Engineer: The surface our antibody Fv covers is a helical patch on the phage gp6-like head-tail connector protein.

The target sequence: MENENIKSIVEEVKEYLNITWIEEDAKIEKMVVRGINYLENEIAGIALDFKDNFNRELLFNYCRYVRNNAIEYFEENFSKELFRLQIKSAANEVTKI

The starting heavy (HC) and light (LC) chains, each numbered sequentially: VH: QVQLQESGPGLVAPSQSLSITCTVSGFSISKDPFNWVRQPPGKGLEWLGMILIFGAPDYNSALKSRLSISKDNSKSQVFLKMNSLHTDDTARYYCARLRLLNLDYWGQGTTLTVSS VL: DIVLTQSPASLSASVGETVTITCRASGNLDNALAWYQQKQGKSPQLLVYYASYLADGVPSRFSGSGSGTQYSLKINSLQPEDFGSYYCQHLEDVPLTFGGGTKLEIK

Here is the predicted structure of the unmutated complex.
């Protein structure tokens, strides 16, 4: 689940944000790692598969909000999606048992 | 041990507002969503809404315009406010913790009567 | 919004009988369904979560089953303490609506 290629995700985030230059790559990578950690450890409680479109788009929006200095609005604006992530993750945890 | 205890005004006149507080002891409220559920006398359970772990609320769509749910993590309290009350809002009001796809802890509930 | 239709609305049964309560959803729940018991004058108590998992302390005579849009709660060999009201609730997506309830009375 956690075995996504970080560099591949960084390139996709750059495409999503229309970033064509390389000078911000280190900053974007830190933002992506922070977003993955937030979604996995603060929201879901388990490792996530970022090949899943729902998980991936949620990460992209997290990064967009961070980049635009709007992170304080992210949880309010995505409250339903974050809850849905928690539901999906709880279902996966229950079925492993 | 874990306890959830609702407290509210008991009796309120129509058109006024309701404020109910759920006081939680035995665990931190910062890590789980909390729900408000009501039950009119002799009737079933109605989900009103919840407060998510980061303080964003979600509401029953039919009641959304009249509801406000919030919390104060430092006081271990969850709040329900409802405006423009009518007699149909007479019910027992419960708070409940959401964990692992269920409501595992419920308060005892507090009764609201809306009457002139 | 997903609507839960619970049946029957009321049921009379004797101690020792087996009863089944059903909950039908207007959309796929993916097993995100819980069952609660409520005795007269008391708060609801969790019986079953994720369609078929028994909550801690719930007797094994209770069982939940189903998938998709159709779910059931079965109570084998009814005991006097089992009489009361039963509710299903889905947790697939907000709003987290309840079924209309089933009142189980002693015959």
């Amino acid at each position: 689940m956690e075995n996504e290629n970080i560099k591949s995700i960084v390139e996709e985030v750059k495409e999503y944000l229309n970033i064509t230059w390389i000078e911000e790559d280190a900053k974007i990578e830190k933002m992506v790692v922070r977003g993955i950690n937030y979604l996995e450890n603060e929201i879901a409680g388990i490792a996530l598969d970022f090949k899943d479109n729902f998980n991936r788009e949620l990460l992209f929006n997290y990064c967009r909000y961070v980049r635009n200095n709007a992170i304080e609005y992210f949880e309010e604006n995505f409250s339903k999606e974050l809850f849905r992530l928690q539901i999906k993750s709880a279902a996966n945890e229950v079925t492993k048992i | 041990q874990v306890q959830l205890q609702e407290s509210g005004p008991g009796l309120v006149a129509p058109s006024q507002s309701l404020s109910i507080t759920c006081t939680v002891s035995g665990f931190s409220i910062s890590k789980d969503p909390f729900n408000w559920v009501r039950q009119p006398p002799g009737k079933g359970l109605e989900w009103l809404g919840m407060i998510l772990i980061f303080g964003a609320p979600d509401y029953n769509s039919a009641l959304k315009s009249r509801l406000s749910i919030s919390k104060d993590n430092s006081k271990s309290q969850v709040f329900l406010k409802m405006n423009s009350l009518h007699t149909d809002d007479t019910a027992r009001y419960y708070c409940a913790r959401l964990r692992l796809l269920n409501l595992d802890y419920w308060g005892q509930g507090t009764t609201l009567t809306v009457s002139s | 919004d997903i609507v839960l239709t619970q049946s029957p609305a009321s049921l009379s049964a004797s101690v020792g009988e087996t009863v089944t309560i059903t909950c039908r959803a207007s959309g796929n729940l993916d097993n995100a369904l819980a069952w609660y018991q409520q005795k007269q004058g008391k708060s609801p108590q969790l019986l079953v979560y994720y369609a078929s998992y028994l909550a801690d302390g719930v007797p094994s005579r209770f069982s939940g089953s189903g998938s998709g849009t159709q779910y059931s709660l079965k109570i084998n060999s009814l005991q006097p303490e089992d009489f009361g009201s039963y509710y299903c609730q889905h947790l697939e997506d907000v709003p987290l609506t309840f079924g209309g309830g089933t009142k189980l009375e002693i015959k």

Analyst: Every structure and binding outcome here is computed, not measured. The starting design, our first reference, has no reliable modelled pose.

Engineer: Round one changes HC Pro33 to Val, HC Leu100 to Arg and LC Tyr50 to Phe, with no known contacts to lose. Is predicted binding worse?

Analyst: No, about equal. The pose stays uncertain, and the reference stands.

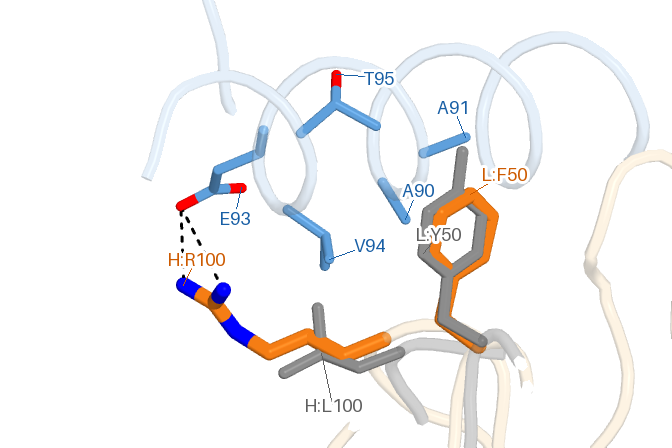
LC Tyr50 to Phe and HC Leu100 to Arg near target Ala90, Ala91 and Val94, with old side chains gray, new ones orange and the target blue. Dashes in these pictures mark polar contacts in a single prediction; a bond that most other predictions lack is treated as absent in the text.

Engineer: Does HC Pro33 to Asn, alone in CDR-H1, tighten or loosen the modelled complex?

Analyst: It tightens it and becomes the reference. A pose emerges with Asn33 hydrogen-bonded to target Gln86, a polar anchor that proline's side chain cannot offer.

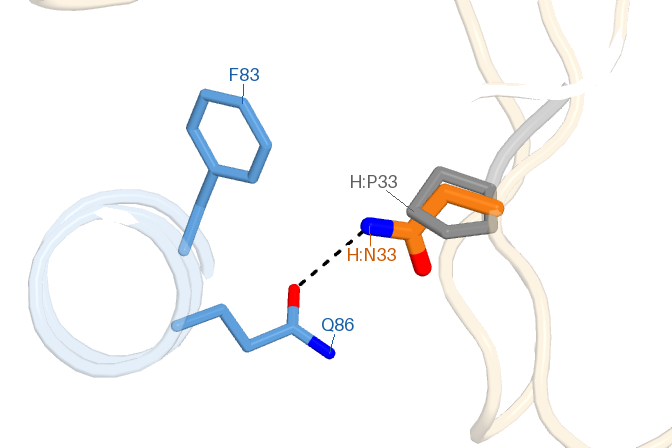
HC Pro33 to Asn, with target Phe83 and Gln86.

Engineer: Does changing that Gln86 partner, HC Asn33 to Val, make a better predicted binder?

Analyst: No, a worse one, so Asn stays. The pose becomes unreliable, probably because valine's side chain cannot hydrogen-bond.

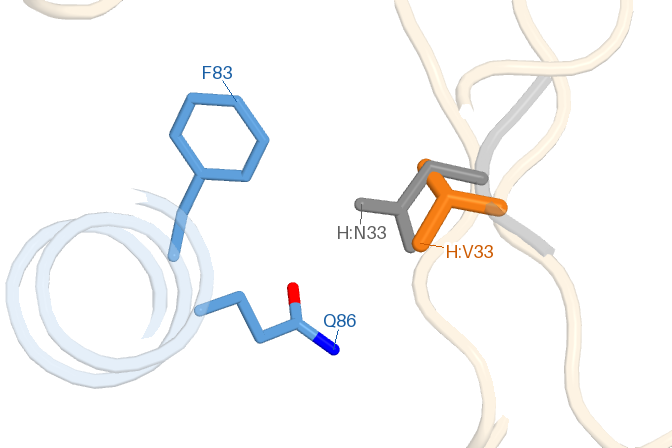
HC Asn33 to Val, with target Phe83 and Gln86.

Engineer: With HC Asn33 to Gln instead, is predicted binding stronger than the reference's?

Analyst: No, weaker, and we keep Asn. Gln still bonds to Gln86, so the contacts don't explain it. Perhaps the longer side chain fits less comfortably.

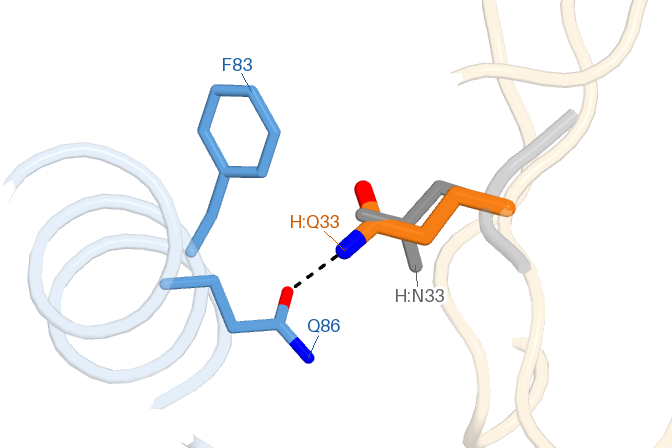
HC Asn33 to Gln, with target Phe83 and Gln86.

Engineer: In CDR-H3, HC Leu100 rests on target Ala90, and HC Leu101 on Ile87, Ala90 and Ala91. Are Leu100 to Tyr and Leu101 to Asp together expected to bind worse?

Analyst: Yes, far worse, and both are dropped. No dependable pose remains. A charge on that nonpolar patch is suspect, but this round cannot separate the mutations.

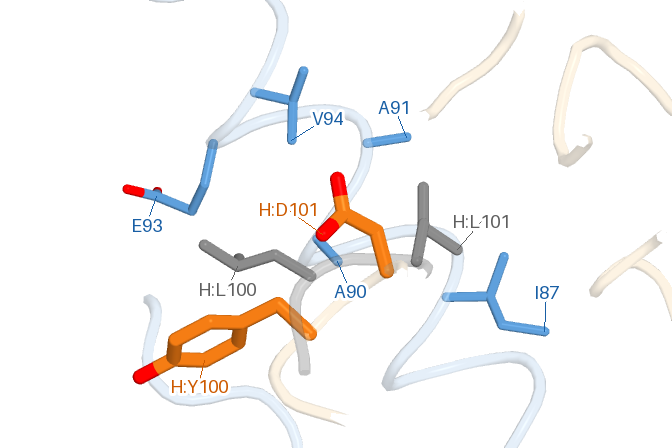
HC Leu100 to Tyr and Leu101 to Asp, laid onto the earlier pose, with target Ile87, Ala90 and Ala91.

Engineer: LC Val94, in CDR-L3, lies against target Lys80 and Phe83. Does Val94 to Ala tighten or loosen the modelled complex?

Analyst: It tightens it, giving a new reference. Ala only grazes Phe83, but HC Asp58 gains a salt bridge to Lys80. The smaller side chain may leave the lysine room to reach it.

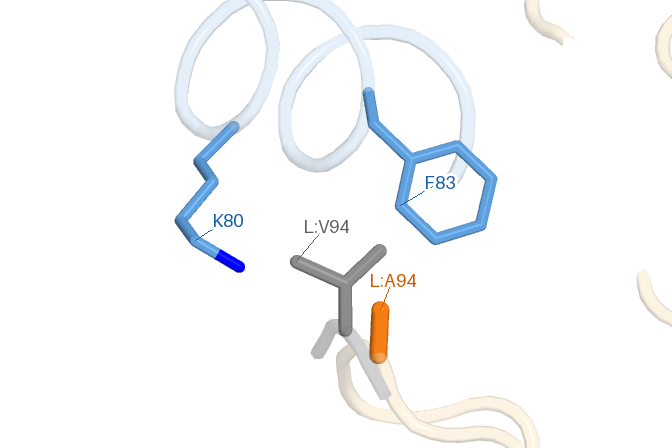
LC Val94 to Ala, with target Lys80 and Phe83.

Engineer: HC Leu101 still covers target Ile87, Ala90 and Ala91. Does Leu101 to Asp alone improve the predicted binder?

Analyst: No, it makes a far worse one, with no trustworthy pose. Leu stays. Asp likely gives up hydrophobic packing and would bury a charge without a partner.

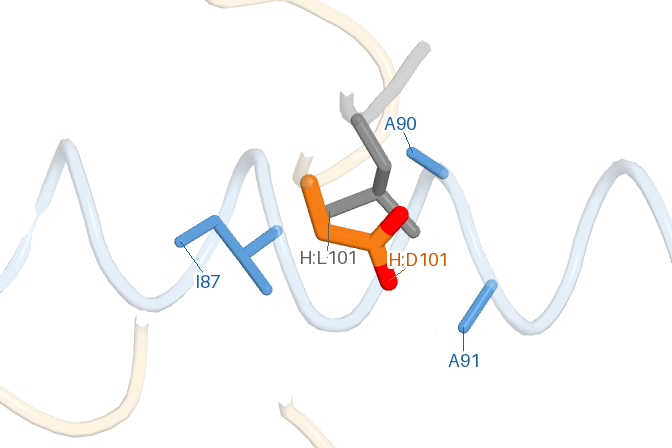
HC Leu101 to Asp, with target Ile87, Ala90 and Ala91.

Engineer: HC Ile53, in CDR-H2, brushes target Glu42, Ile43 and Gln86, while HC Leu100 sits against Ala90 and Glu93. With Ile53 to Asn and Leu100 to Gly, is predicted binding stronger?

Analyst: Yes, far stronger, and this becomes the reference. Asn53 hydrogen-bonds to Gln86 and the Glu42 backbone. Gly100 lightly touches Ile87 and Ala90, and HC Leu101 now reaches target Val94. Better polar pairing and a roomier loop could each contribute.

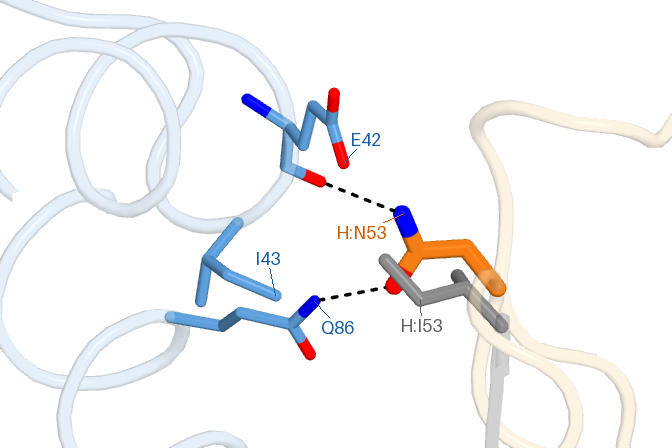
HC Ile53 to Asn, with target Glu42, Ile43 and Gln86.

Engineer: LC Tyr53, in CDR-L2, leans on target Val94. Is Tyr53 to Asp expected to bind worse?

Analyst: No, about equally, so the reference holds. Asp hardly meets Val94, and HC Leu101 loses it too, suggesting that this edge contact matters little.

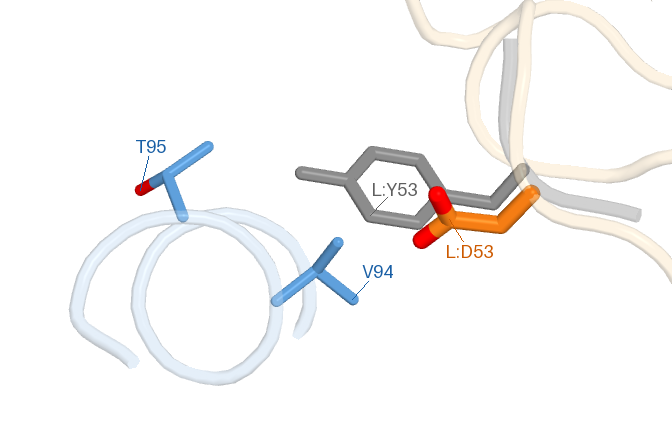
LC Tyr53 to Asp, with target Val94 and Thr95.

Engineer: HC Phe54 nestles against target Ile43, Glu75, Ser79 and Leu82. Does Phe54 to Tyr tighten or loosen the modelled complex?

Analyst: It loosens it, so Phe remains. Tyr keeps those contacts and adds a hydrogen bond to the Ser79 backbone. The contacts don't explain the loss, though burying a hydroxyl may cost more than its bond repays.

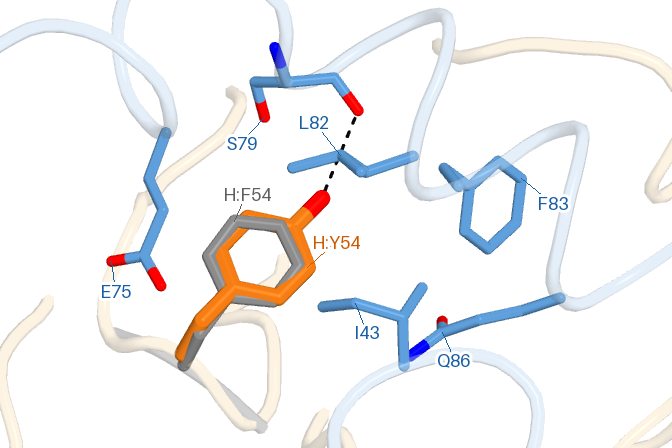
HC Phe54 to Tyr, with target Ile43, Glu75, Ser79 and Leu82.

Engineer: HC Leu52 contacts target Ser79 and Phe83. Do HC Leu52 to Gln, HC Phe54 to Tyr and LC Tyr53 to Leu together make a better predicted binder?

Analyst: No, a far worse one, and none is kept. Gln52 hydrogen-bonds to Ser79 but leaves Phe83, Tyr54 loses Ser79, and Leu53 keeps target Val94. Lost packing on Phe83 may compound the tyrosine's cost, but neither Gln52 nor Leu53 is tested alone.

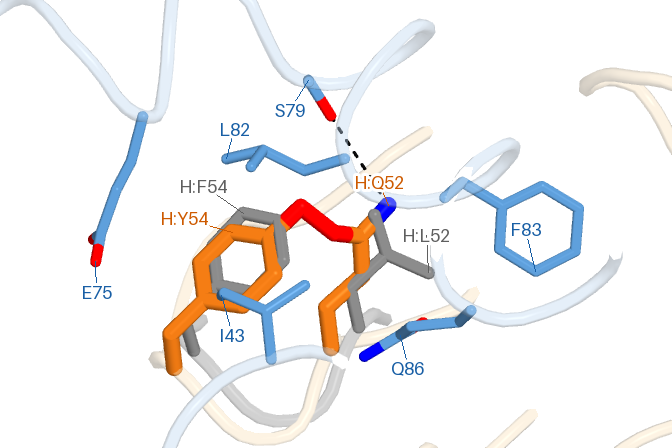
HC Phe54 to Tyr and Leu52 to Gln, with target Ser79, Leu82 and Phe83.

Engineer: Next come HC Phe34 to Val, HC Asp58 to Glu and LC Glu92 to Phe. None of the old residues has a steady target contact in this reference, even Asp58. Is predicted binding stronger?

Analyst: Yes, stronger, and all three enter the reference. Glu58 hydrogen-bonds to target Ser79 and both packs against and salt-bridges Lys80, plausibly through its longer reach. Phe92 lies against Arg84 and bonds to it through its own backbone. Val34 makes no lasting contact. Their separate contributions are unknown.

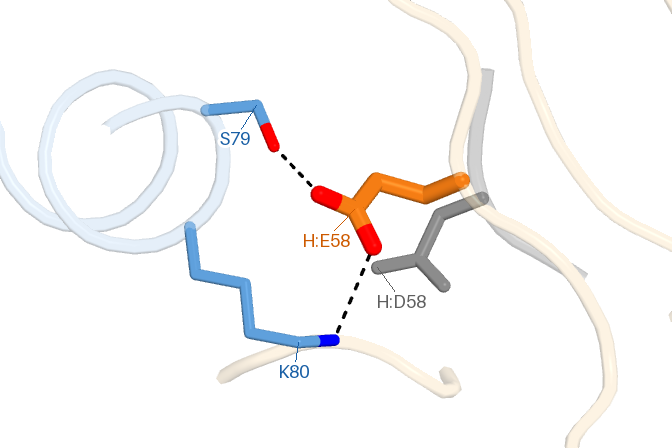
HC Asp58 to Glu, with target Ser79 and Lys80.

Engineer: HC Gly100 skims target Ile87 and Ala90, LC Tyr53 rests on Val94, and LC Leu96 on Phe83. Are Gly100 to Asn, Tyr53 to Lys and Leu96 to Arg expected to bind worse?

Analyst: Yes, far worse, so the reference stays. Asn100 packs against target Val94, Lys53 bonds to that residue's backbone, and Arg96 still meets Phe83. However, HC Leu52 loses Ser79, and HC Glu58 loses its hydrogen bond and salt bridge. A bulky charge beside Phe83 might disturb that region, though any of the three could be responsible.

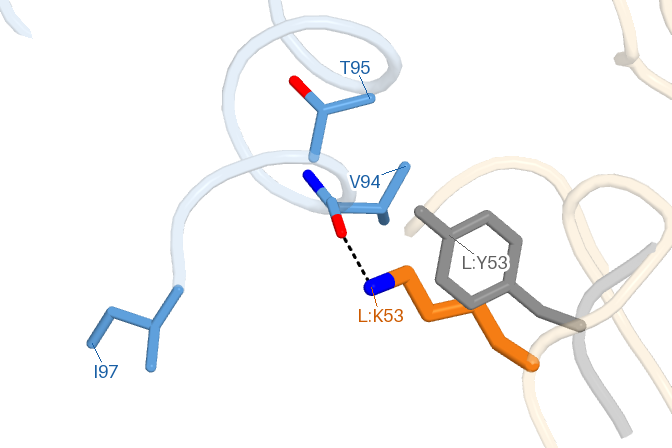
LC Tyr53 to Lys, with target Val94, Thr95 and Ile97.

Engineer: LC Tyr50 covers target Ala91 and Thr95. Does Tyr50 to Ile tighten or loosen the modelled complex?

Analyst: It loosens it, and Tyr is retained. Ile touches Ala91 and Val94 but misses Thr95, while HC Leu101 slips off Ile87. A flat ring may better support the neighbouring CDR-H3.

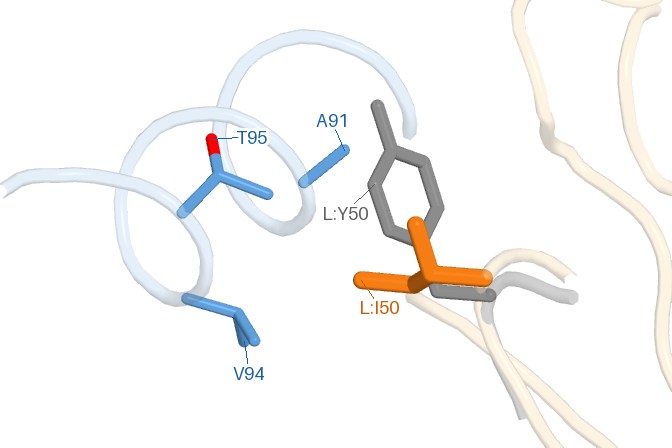
LC Tyr50 to Ile, with target Ala91, Val94 and Thr95.

Engineer: LC Asp93 lies against target Arg84. Does Asp93 to Gln make a better predicted binder?

Analyst: No, it's no different, and Asp stays. Gln packs there too, so the negative charge seems dispensable.

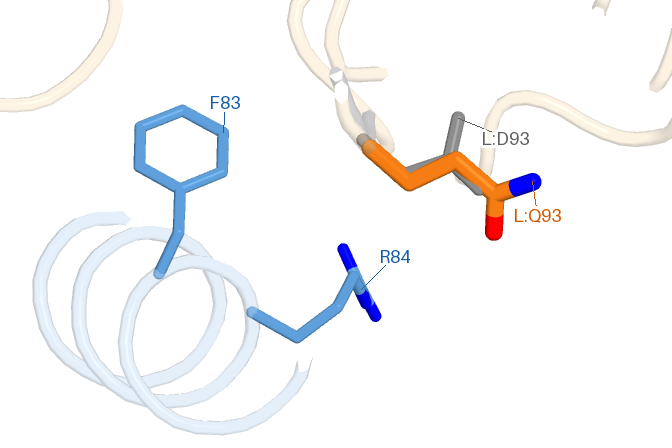
LC Asp93 to Gln, with target Phe83 and Arg84.

Engineer: Which design comes out best overall?

Analyst: The round twelve reference, with a confident modelled interface and far better predicted binding than the start. It carries HC Asn33, Val34, Asn53, Glu58 and Gly100, plus LC Phe92 and Ala94.

Its sequence: VH: QVQLQESGPGLVAPSQSLSITCTVSGFSISKDNVNWVRQPPGKGLEWLGMILNFGAPEYNSALKSRLSISKDNSKSQVFLKMNSLHTDDTARYYCARLRGLNLDYWGQGTTLTVSS VL: DIVLTQSPASLSASVGETVTITCRASGNLDNALAWYQQKQGKSPQLLVYYASYLADGVPSRFSGSGSGTQYSLKINSLQPEDFGSYYCQHLFDAPLTFGGGTKLEIK

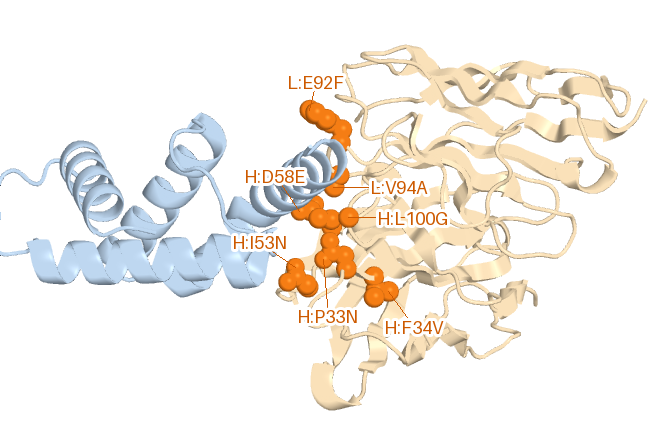
The final complex, with the target pale blue, the binder pale orange and changed side chains as orange spheres.

Engineer: What does this target want from a binder?

Analyst: The predictions favor a nonpolar core with well-placed polar partners. HC Met50, Leu52 and Leu98 and LC Leu96 surround target Phe83. HC Leu101 covers Ile87, Ala90, Ala91 and Val94, HC Phe54 sits against Ile43 and Leu82, and LC Tyr50 spans Ala91 and Thr95.

Short amides at HC 33 and 53 suit Gln86, Glu at HC 58 suits Ser79 and Lys80, and Phe at LC 92 rests on Arg84. Small residues accompany gains at LC 94 and HC 100, though only LC 94 is tested alone. LC 53 and 93 appear more tolerant.

The predictions disfavor Asp at HC 101, Val or Gln at HC 33, Tyr at HC 54 and Ile at LC 50. Less certainly, they argue against polar or charged side chains around Phe83, even when the variant gains a hydrogen bond.